# Reshaping a minibinder for a Floricoccus GNAT family N-acetyltransferase

Target sequence: MIIRNVESNDIDDVMRVEIDNFGNVATTREAMEERAEKTPDTFYIAEVDGKFAGYMEGAVITDKHLTDELFSHVDENPEEGGYIAITSLSIDEKFQGAGIGDALIQAMKDLARGTKRKGITLTCHDYLIKYYEKKGFTYDGESKSNLGGEEWFNMIWKVGEK

Starting binder: MKIIFFYVVVYEDEEGNEVVQVLVTKDETVDESKLKRFYANLVKKGRVIILVIDEDEDLEELLDEFLEALKKRGVKVSREKLEEKYEELEEEL

The predicted pose of the binder on its target:
């Protein structure tokens, strides 16, 4: 599999998979285009056999927890510091179960280590807490977010941890 | 050990020359100091292209596919350089 930075022609596939996986809480196309333009350095695409397979993206923030505003608007990433705040990690249904999410997470961890970030932060549903714990993330309390009228939980991985 | 990563970083130096760097890692045991040195000159406009290989896969075939993907993106790196970096990793393990 190949992992690479986003290119402008990827957005059709990103939006298709985003909508399929998140439905009513999916990021808008405008927001996703802004992320690809402003924060491409923390926006990875996964390809399998030359086909779009998934993506992982997030802007760098100074706080350790995401707010709902991040899903609507981002600024360019700072040169160093902060947390990579993952707003979407999504795998095409045709490629699920192939370890693509694991590879994207590892690539993002190596990026965070190499570019002097403090770590990676995200929110997830309760059934994914154990998955992210196995990936070295630590549960950091319930999020104040209620996107889609749902409960969300903070997960943090800090540089220097496994 | 199960998964191998070939990191290729491409950026433009202060003189406008293209720089291509290669790092090969296995699983999650990468040295943080190596990563910091590897990424030290990555600027916002720099690119990262990564080949991810399961150790049971055919390395030679996957390197051929990777070289084609790099060539499509205008990245100049030799097969010999990739193989050299992979051999350096195996000697450390």
């Amino acid at each position: 599999m190949i992992i690479r930075n986003v290119e402008s022609n990827d957005i059709d596939d990103v939006m298709r998979v985003e909508i399929d996986n998140f439905g009513n809480v999916a990021t808008t196309r405008e927001a996703m285009e802004e992320r690809a333009e402003k924060t491409p350095d923390t926006f990875y695409i996964a390809e399998v056999d030359g086909k779009f397979a998934g993506y992982m993206e997030g802007a760098v923030i100074t706080d350790k927890h995401l707010t709902d505003e991040l899903f609507s608007h981002v600024d360019e990433n700072p040169e160093e510091g902060g947390y990579i705040a993952i707003t979407s990690l999504s795998i095409d249904e045709k490629f699920q179960g192939a370890g693509i999410g694991d590879a994207l997470i590892q690539a993002m961890k190596d990026l965070a280590r190499g570019t002097k970030r403090k770590g990676i932060t995200l929110t997830c549903h309760d059934y994914l807490i154990k998955y992210y714990e196995k990936k070295g993330f630590t549960y950091d309390g319930e999020s104040k977010s209620n996107l889609g009228g749902e409960e969300w939980f903070n997960m943090i991985w800090k540089v220097g941890e496994k | 050990m199960k998964i191998i990563f070939f990191y290729v970083v491409v950026y433009e130096d202060e003189e406008g020359n293209e720089v291509v760097q290669v790092l090969v890692t296995k699983d999650e045991t990468v040295d943080e100091s190596k990563l910091k040195r590897f990424y030290a000159n990555l600027v916002k406009k720099g690119r990262v292209i990564i080949l991810v290989i399961d150790e049971d896969e055919d390395l030679e075939e996957l390197l051929d596919e990777f070289l084609e993907a790099l060539k499509k993106r205008g990245v100049k790196v030799s097969r010999e350089k990739l193989e050299e970096k992979y051999e350096e990793l195996e000697e450390e393990l």

Every structure and binding effect described here is a computer prediction, not a measurement.

## The binder's helices and loops

Q: Would a mutant with glutamine in place of Glu32 and arginine in place of Phe66 improve on the starting binder?

A: No, it is a large predicted setback, and the model cannot place it reliably. Binder Glu32 only grazed the target around Arg113, whereas Phe66 rested on the target's Ile2. Putting a charge against that hydrophobic residue is the likelier problem, though the substitutions arrive together.

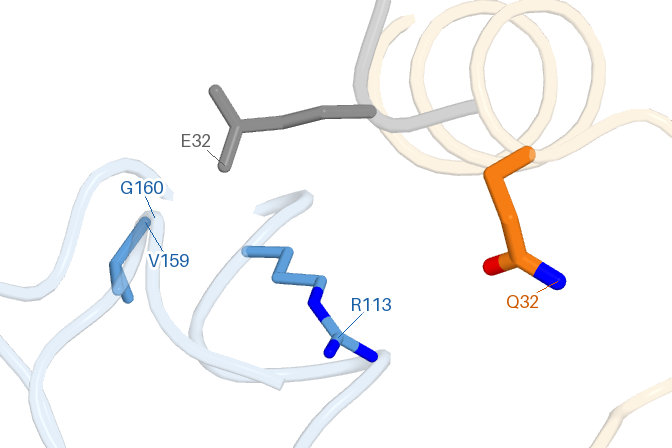
Glutamine in place of Glu32, overlaid on the earlier pose near target Arg113, Val159 and Gly160, with old side chains gray, new ones orange and target residues blue. Throughout, dashed lines are the polar contacts of just the one model drawn; the text counts only contacts that most of the models share.

Q: Should I expect tryptophan in place of Tyr39 and valine in place of Leu51 to leave binding intact, or change it?

A: Change it, much for the worse in the prediction. Like the tyrosine, Trp39 lies against the target's Leu111, Gly114 and Thr115, and position 51 makes only slight contact either way. However, binder Val48 loses its hydrogen bonding to the target's Asn5, hinting that the binder's third strand has shifted.

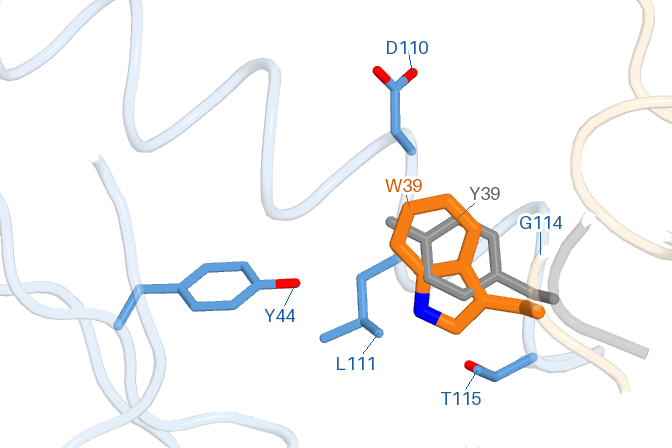
Tryptophan in place of Tyr39, with target Leu111, Gly114 and Thr115.

Q: Would you expect alanine in place of Asp27, aspartate in place of Glu28 and tyrosine in place of Leu42 to loosen the binder's hold?

A: No, the predicted hold tightens, and this mutant becomes the running best. Binder Leu42 merely brushed the target's Leu111 and Thr115, but Tyr42 settles against the target's Asp41. In another binder loop, Asp28 gives up the glutamate's contact with target Gln106, which Ala27 now touches lightly. The tyrosine's longer reach may help, but its share cannot be isolated.

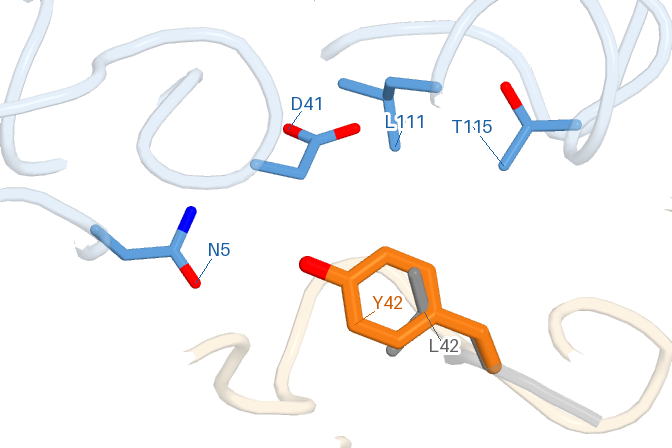
Tyrosine in place of Leu42, with target Asn5, Asp41, Leu111 and Thr115.

Q: Would swapping the running best for a mutant with tryptophan in place of Val30, arginine in place of Lys44 and tryptophan in place of Ile50 be an improvement?

A: No, the model sees a major setback. Binder Trp30 keeps the valine's contact with target Arg113, but Arg44 loses the lysine's salt bridge to target Glu76 and hydrogen bond to Asn77. Trp50 stays paired with target Ile3 and also reaches Tyr44 and Ala107, while binder Phe5 loses Ala103 and Ala107, and binder Tyr42 loses Asp41. The bulky ring may be crowding out its neighbours.

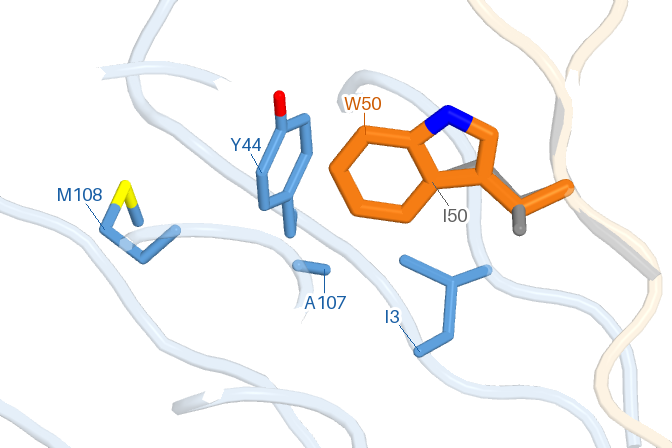
Tryptophan in place of Ile50, with target Ile3, Tyr44, Ala107 and Met108.

Q: Should I expect binding to survive glutamate in place of Leu35, arginine in place of Lys44 and glutamate in place of Leu93 unchanged?

A: No, predicted binding is far worse. Binder Leu35 leaned on the target's Asp110 and Arg113; Glu35 only skims Arg113, perhaps repelled by the aspartate. One helical turn along, binder Tyr39 slips off target Leu111 and Thr115. Arg44 again finds no lasting partner, and position 93 has none before or after.

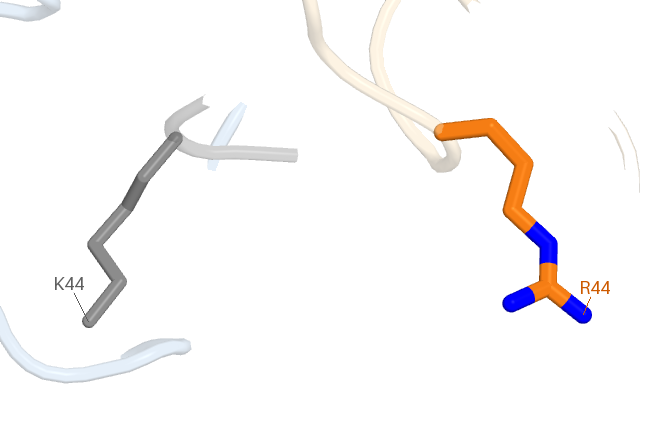
Arginine in place of Lys44, with the old binder overlaid on the new pose and no target residue near enough to draw.

## The binder's strands and their neighbours

Q: Would you expect histidine in place of Tyr7, histidine in place of Arg47 and tryptophan in place of Val48 to loosen the hold?

A: Yes, the modelled hold loosens greatly. Binder His7 still touches the target's Asp110 but lacks the tyrosine's hydrogen bond, and position 47 stays marginal. Trp48 spreads across target Asn5, Asp41, Tyr44 and Leu111 and hydrogen-bonds to Tyr44, yet loses the valine's backbone-to-backbone pairing with Asn5. The ring may be too large to let the strand sit comfortably.

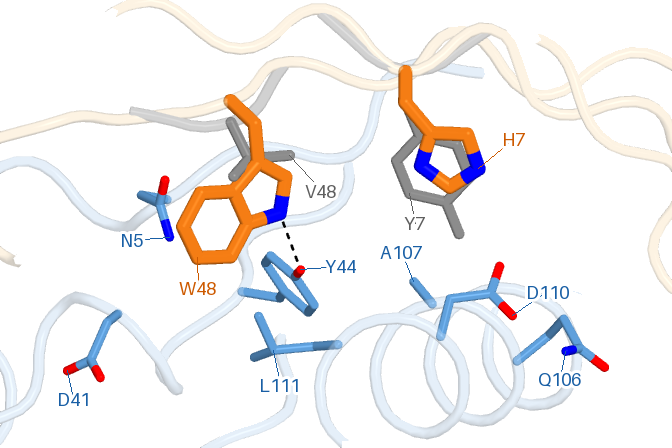
Tryptophan in place of Val48 and histidine in place of Tyr7, with target Asn5, Asp41, Tyr44 and Asp110.

Q: Would tyrosine in place of Leu51, phenylalanine in place of Val52 and lysine in place of Ala69 improve on the running best?

A: No, this is a predicted setback. Binder Tyr51 and Lys69 press on the target's Ile2, which their predecessors hardly reached, but binder Phe66 loses it. Phe52 keeps its backbone pairing with target Met1 while trading Ile3 for Ala103, and binder Val48 unpairs from Asn5. The larger side chains seem to displace existing contacts.

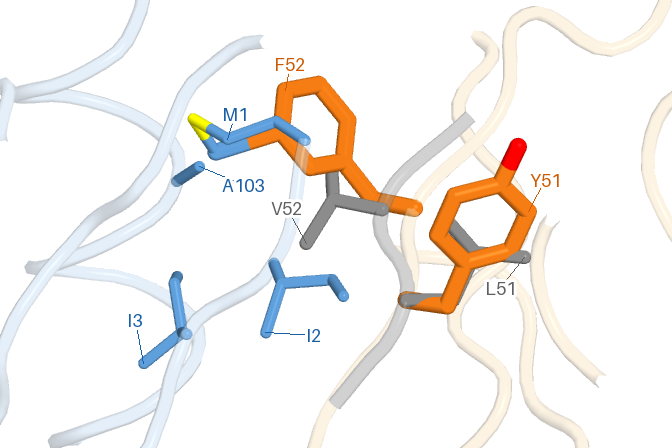
Phenylalanine in place of Val52 and tyrosine in place of Leu51, with target Met1, Ile2, Ile3 and Ala103.

Q: Should I expect valine in place of Phe5 and valine in place of Ile49 to preserve binding, or change it?

A: Change it, for the worse by this prediction. Binder Phe5 covered Ala103, Gln106 and Ala107 on a target helix, where small alanines leave room for a ring. Val5 appears too short to reach them. Val49 likewise loses the isoleucine's contact with target Arg4, and binder Val52 comes away from Ile3.

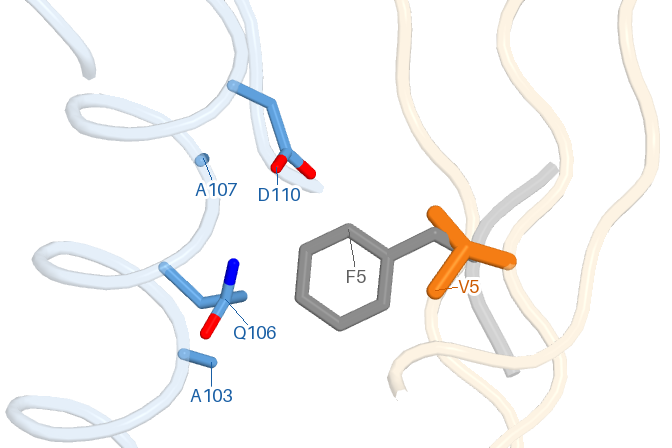
Valine in place of Phe5, with target Ala103, Gln106, Ala107 and Asp110.

Q: Would you expect arginine in place of Tyr39, methionine in place of Arg47 and glutamine in place of Glu65 to weaken the grip?

A: Yes, the predicted grip is far weaker. Binder Arg39 abandons the target's Leu111, Gly114 and Thr115, a largely nonpolar patch that probably suits a ring better than a charge. Met47 remains peripheral. Gln65 removes a like-charge encounter with target Asp49, and binder Glu32 gains a salt bridge to Arg113, but these do not rescue the mutant.

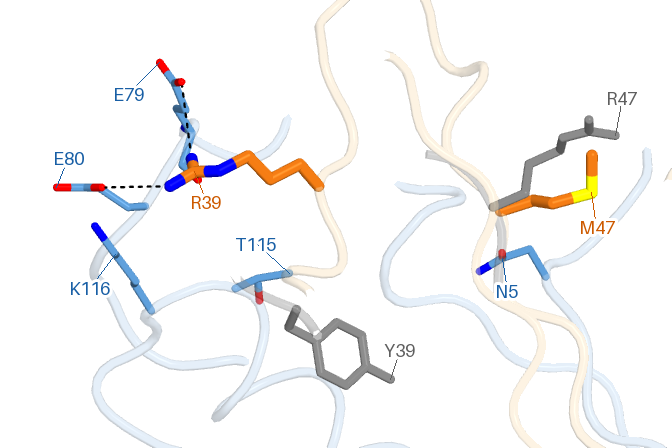
Arginine in place of Tyr39 and methionine in place of Arg47, with the old binder overlaid on the new pose near target Asn5, Glu79, Thr115 and Lys116.

Q: Would trading the running best for a mutant with valine in place of Leu51 and tyrosine in place of Arg73 pay off?

A: No, the computed setback is large. Binder Arg73 sat near the target's like-charged Arg4 but formed salt bridges with Glu7 and Glu47. Tyr73 hydrogen-bonds to target Arg4 and Glu47 and touches Ile2, but cannot pair charges, and binder Phe66 loses Ile2. The missing salt bridges may matter, although Val51, still scarcely in contact, has appeared in a much weaker mutant before.

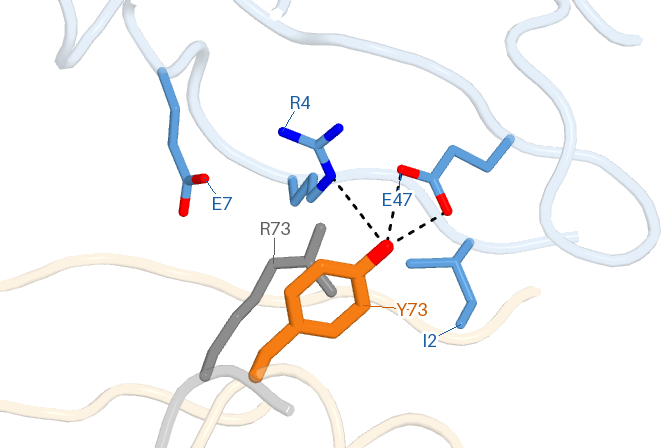
Tyrosine in place of Arg73, with target Ile2, Arg4, Glu7 and Glu47.

## Around the target's Asp110 and first strand

Q: Should I expect isoleucine in place of Tyr7 and leucine in place of Ile50 to leave binding intact?

A: Yes, predicted binding is about the same, and the running best stays. Binder Leu50, similar in size to isoleucine, keeps both backbone and side-chain contact with the target's Ile3. Ile7 only brushes target Asp110, suggesting that the tyrosine's hydrogen bond is dispensable.

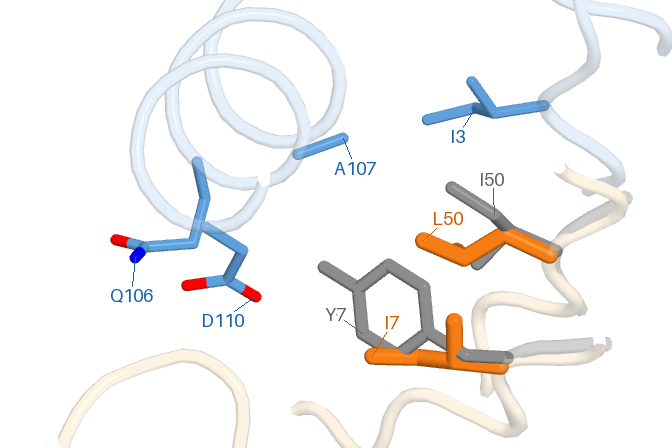
Leucine in place of Ile50 and isoleucine in place of Tyr7, with target Ile3, Gln106, Ala107 and Asp110.

Q: Would you expect histidine in place of Tyr7, glutamate in place of Gln21 and glycine in place of Lys44 to loosen the hold?

A: No, the modelled hold is essentially unchanged, so nothing is carried forward. Binder His7 again rests on target Asp110 without a hydrogen bond, and position 21 stays out of contact. Gly44 forfeits the links to target Glu76 and Asn77, so their loss alone probably does not explain the Arg44 mutants. His7's tolerance here also points toward Trp48 in the earlier setback.

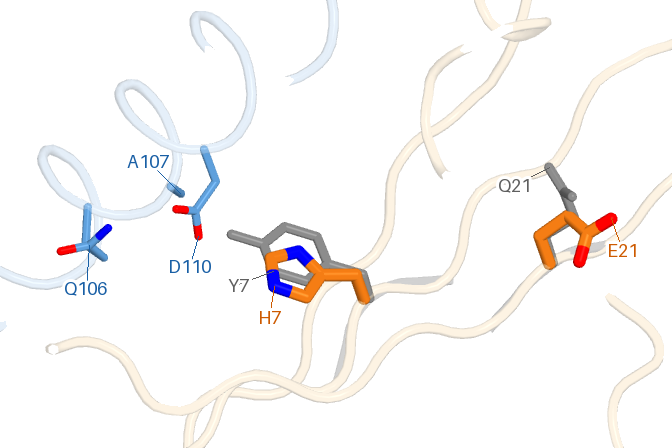
Histidine in place of Tyr7 and glutamate in place of Gln21, with target Gln106, Ala107 and Asp110.

Q: Would arginine in place of Tyr7 and tyrosine in place of Ile49 give a better binder than the running best?

A: Yes, a predicted improvement, and this mutant takes over as the running best. Binder Arg7 replaces a neutral hydrogen bond with a salt bridge to the target's Asp110, while Tyr49 keeps the contact with target Arg4. The charge pair is a plausible cause, though neither substitution is tested alone. Binder Lys36 also gains target Gly114. Binder Val48 loses its backbone pairing with Asn5, so that pairing appears optional.

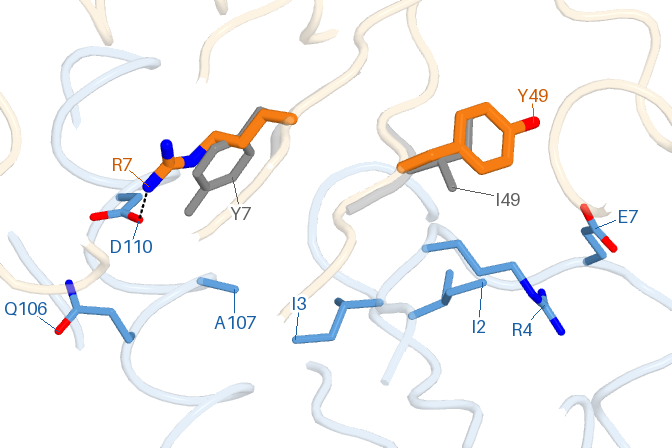
Tyrosine in place of Ile49 and arginine in place of Tyr7, with target Arg4, Glu7, Gln106 and Asp110.

Q: Should I expect threonine in place of Phe5 and tyrosine in place of Leu51 to maintain binding, or change it?

A: Change it, for the worse in the model. Binder Thr5, like valine earlier, fails to reach the target's Gln106 and Ala107. Tyr51 leans more firmly than leucine on target Met1 and Ile2, but binder Val52 loses its packing against Met1 and Ile3. Either substitution could be responsible.

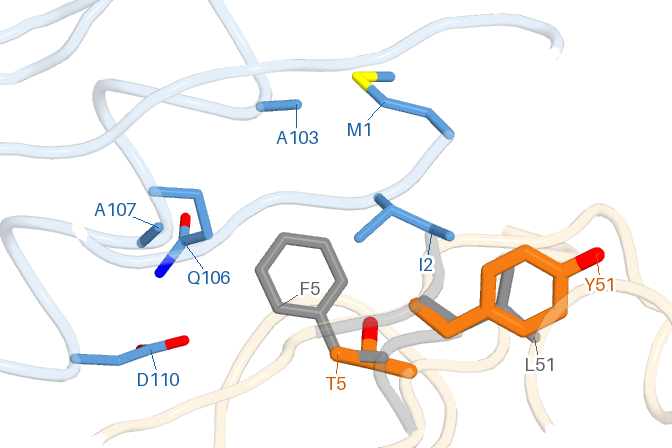
Threonine in place of Phe5 and tyrosine in place of Leu51, with target Met1, Ile2, Gln106 and Ala107.

Q: Would you expect glutamate in place of Gln21, arginine in place of Lys36 and glutamate in place of Leu62 to slacken the hold?

A: No, the predicted hold is much the same, and the running best stands. Binder Arg36 keeps the lysine's contact with target Gly114 and extends to Lys116. Glu62 newly grazes target Met1, and Glu21 has no steady partner. These positions seem peripheral enough to tolerate the changes.

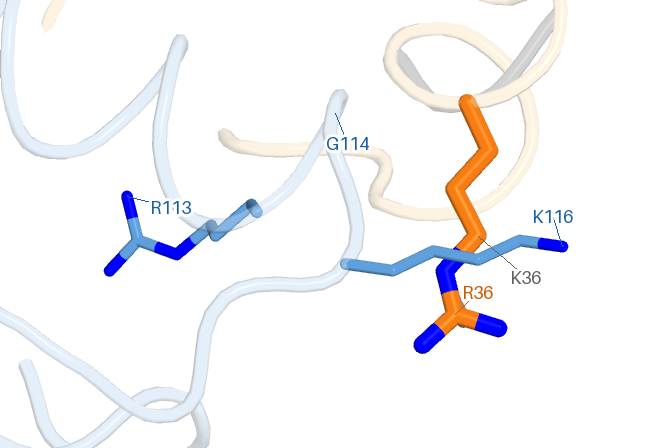
Arginine in place of Lys36, with target Arg113, Gly114 and Lys116.

## The whole interface

The best design overall carries Arg7, Ala27, Asp28, Tyr42 and Tyr49. It is predicted to bind better than the starting binder, with a confidently modelled interface.

Final binder: MKIIFFRVVVYEDEEGNEVVQVLVTKADTVDESKLKRFYANYVKKGRVYILVIDEDEDLEELLDEFLEALKKRGVKVSREKLEEKYEELEEEL

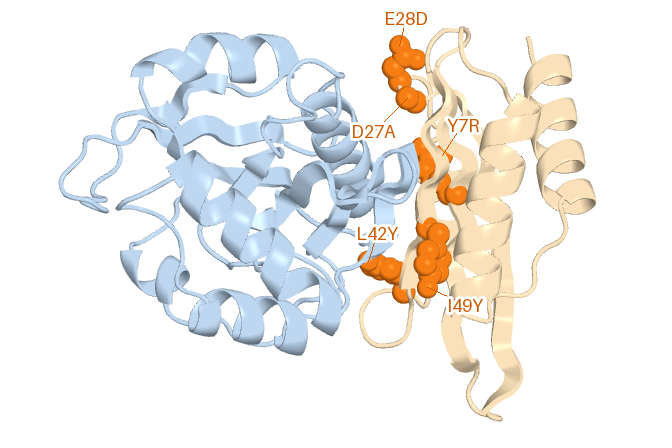
The final complex, with the target pale blue, the binder pale orange and side chains that differ from the start as orange spheres.

Along the target's first strand, the predictions favor backbone pairing from binder positions 50 and 52 to Ile3 and Met1, with modest aliphatic side chains at 48, 50 and 52. They also favor Phe66 against target Ile2, Tyr49 against Arg4, and Arg73 between Glu7 and Glu47. Leucine is worth keeping at binder position 51, since every mutant replacing it fares worse.

On the target's helix, the preferred binder residues are a ring at 5 over Gln106 and Ala107, arginine at 7 opposite Asp110, leucine at 35, and tyrosine at 39 over Leu111, Gly114 and Thr115. Binder Tyr42 adds contact with target Asp41.

Because the substitutions come in groups, the warnings are inferences. The predictions argue against shrinking binder Phe5, putting charges at 35, 39 or 66, using arginine at 44, or forcing aromatic bulk into 48, 50 or 52, where new contacts come at the expense of existing ones.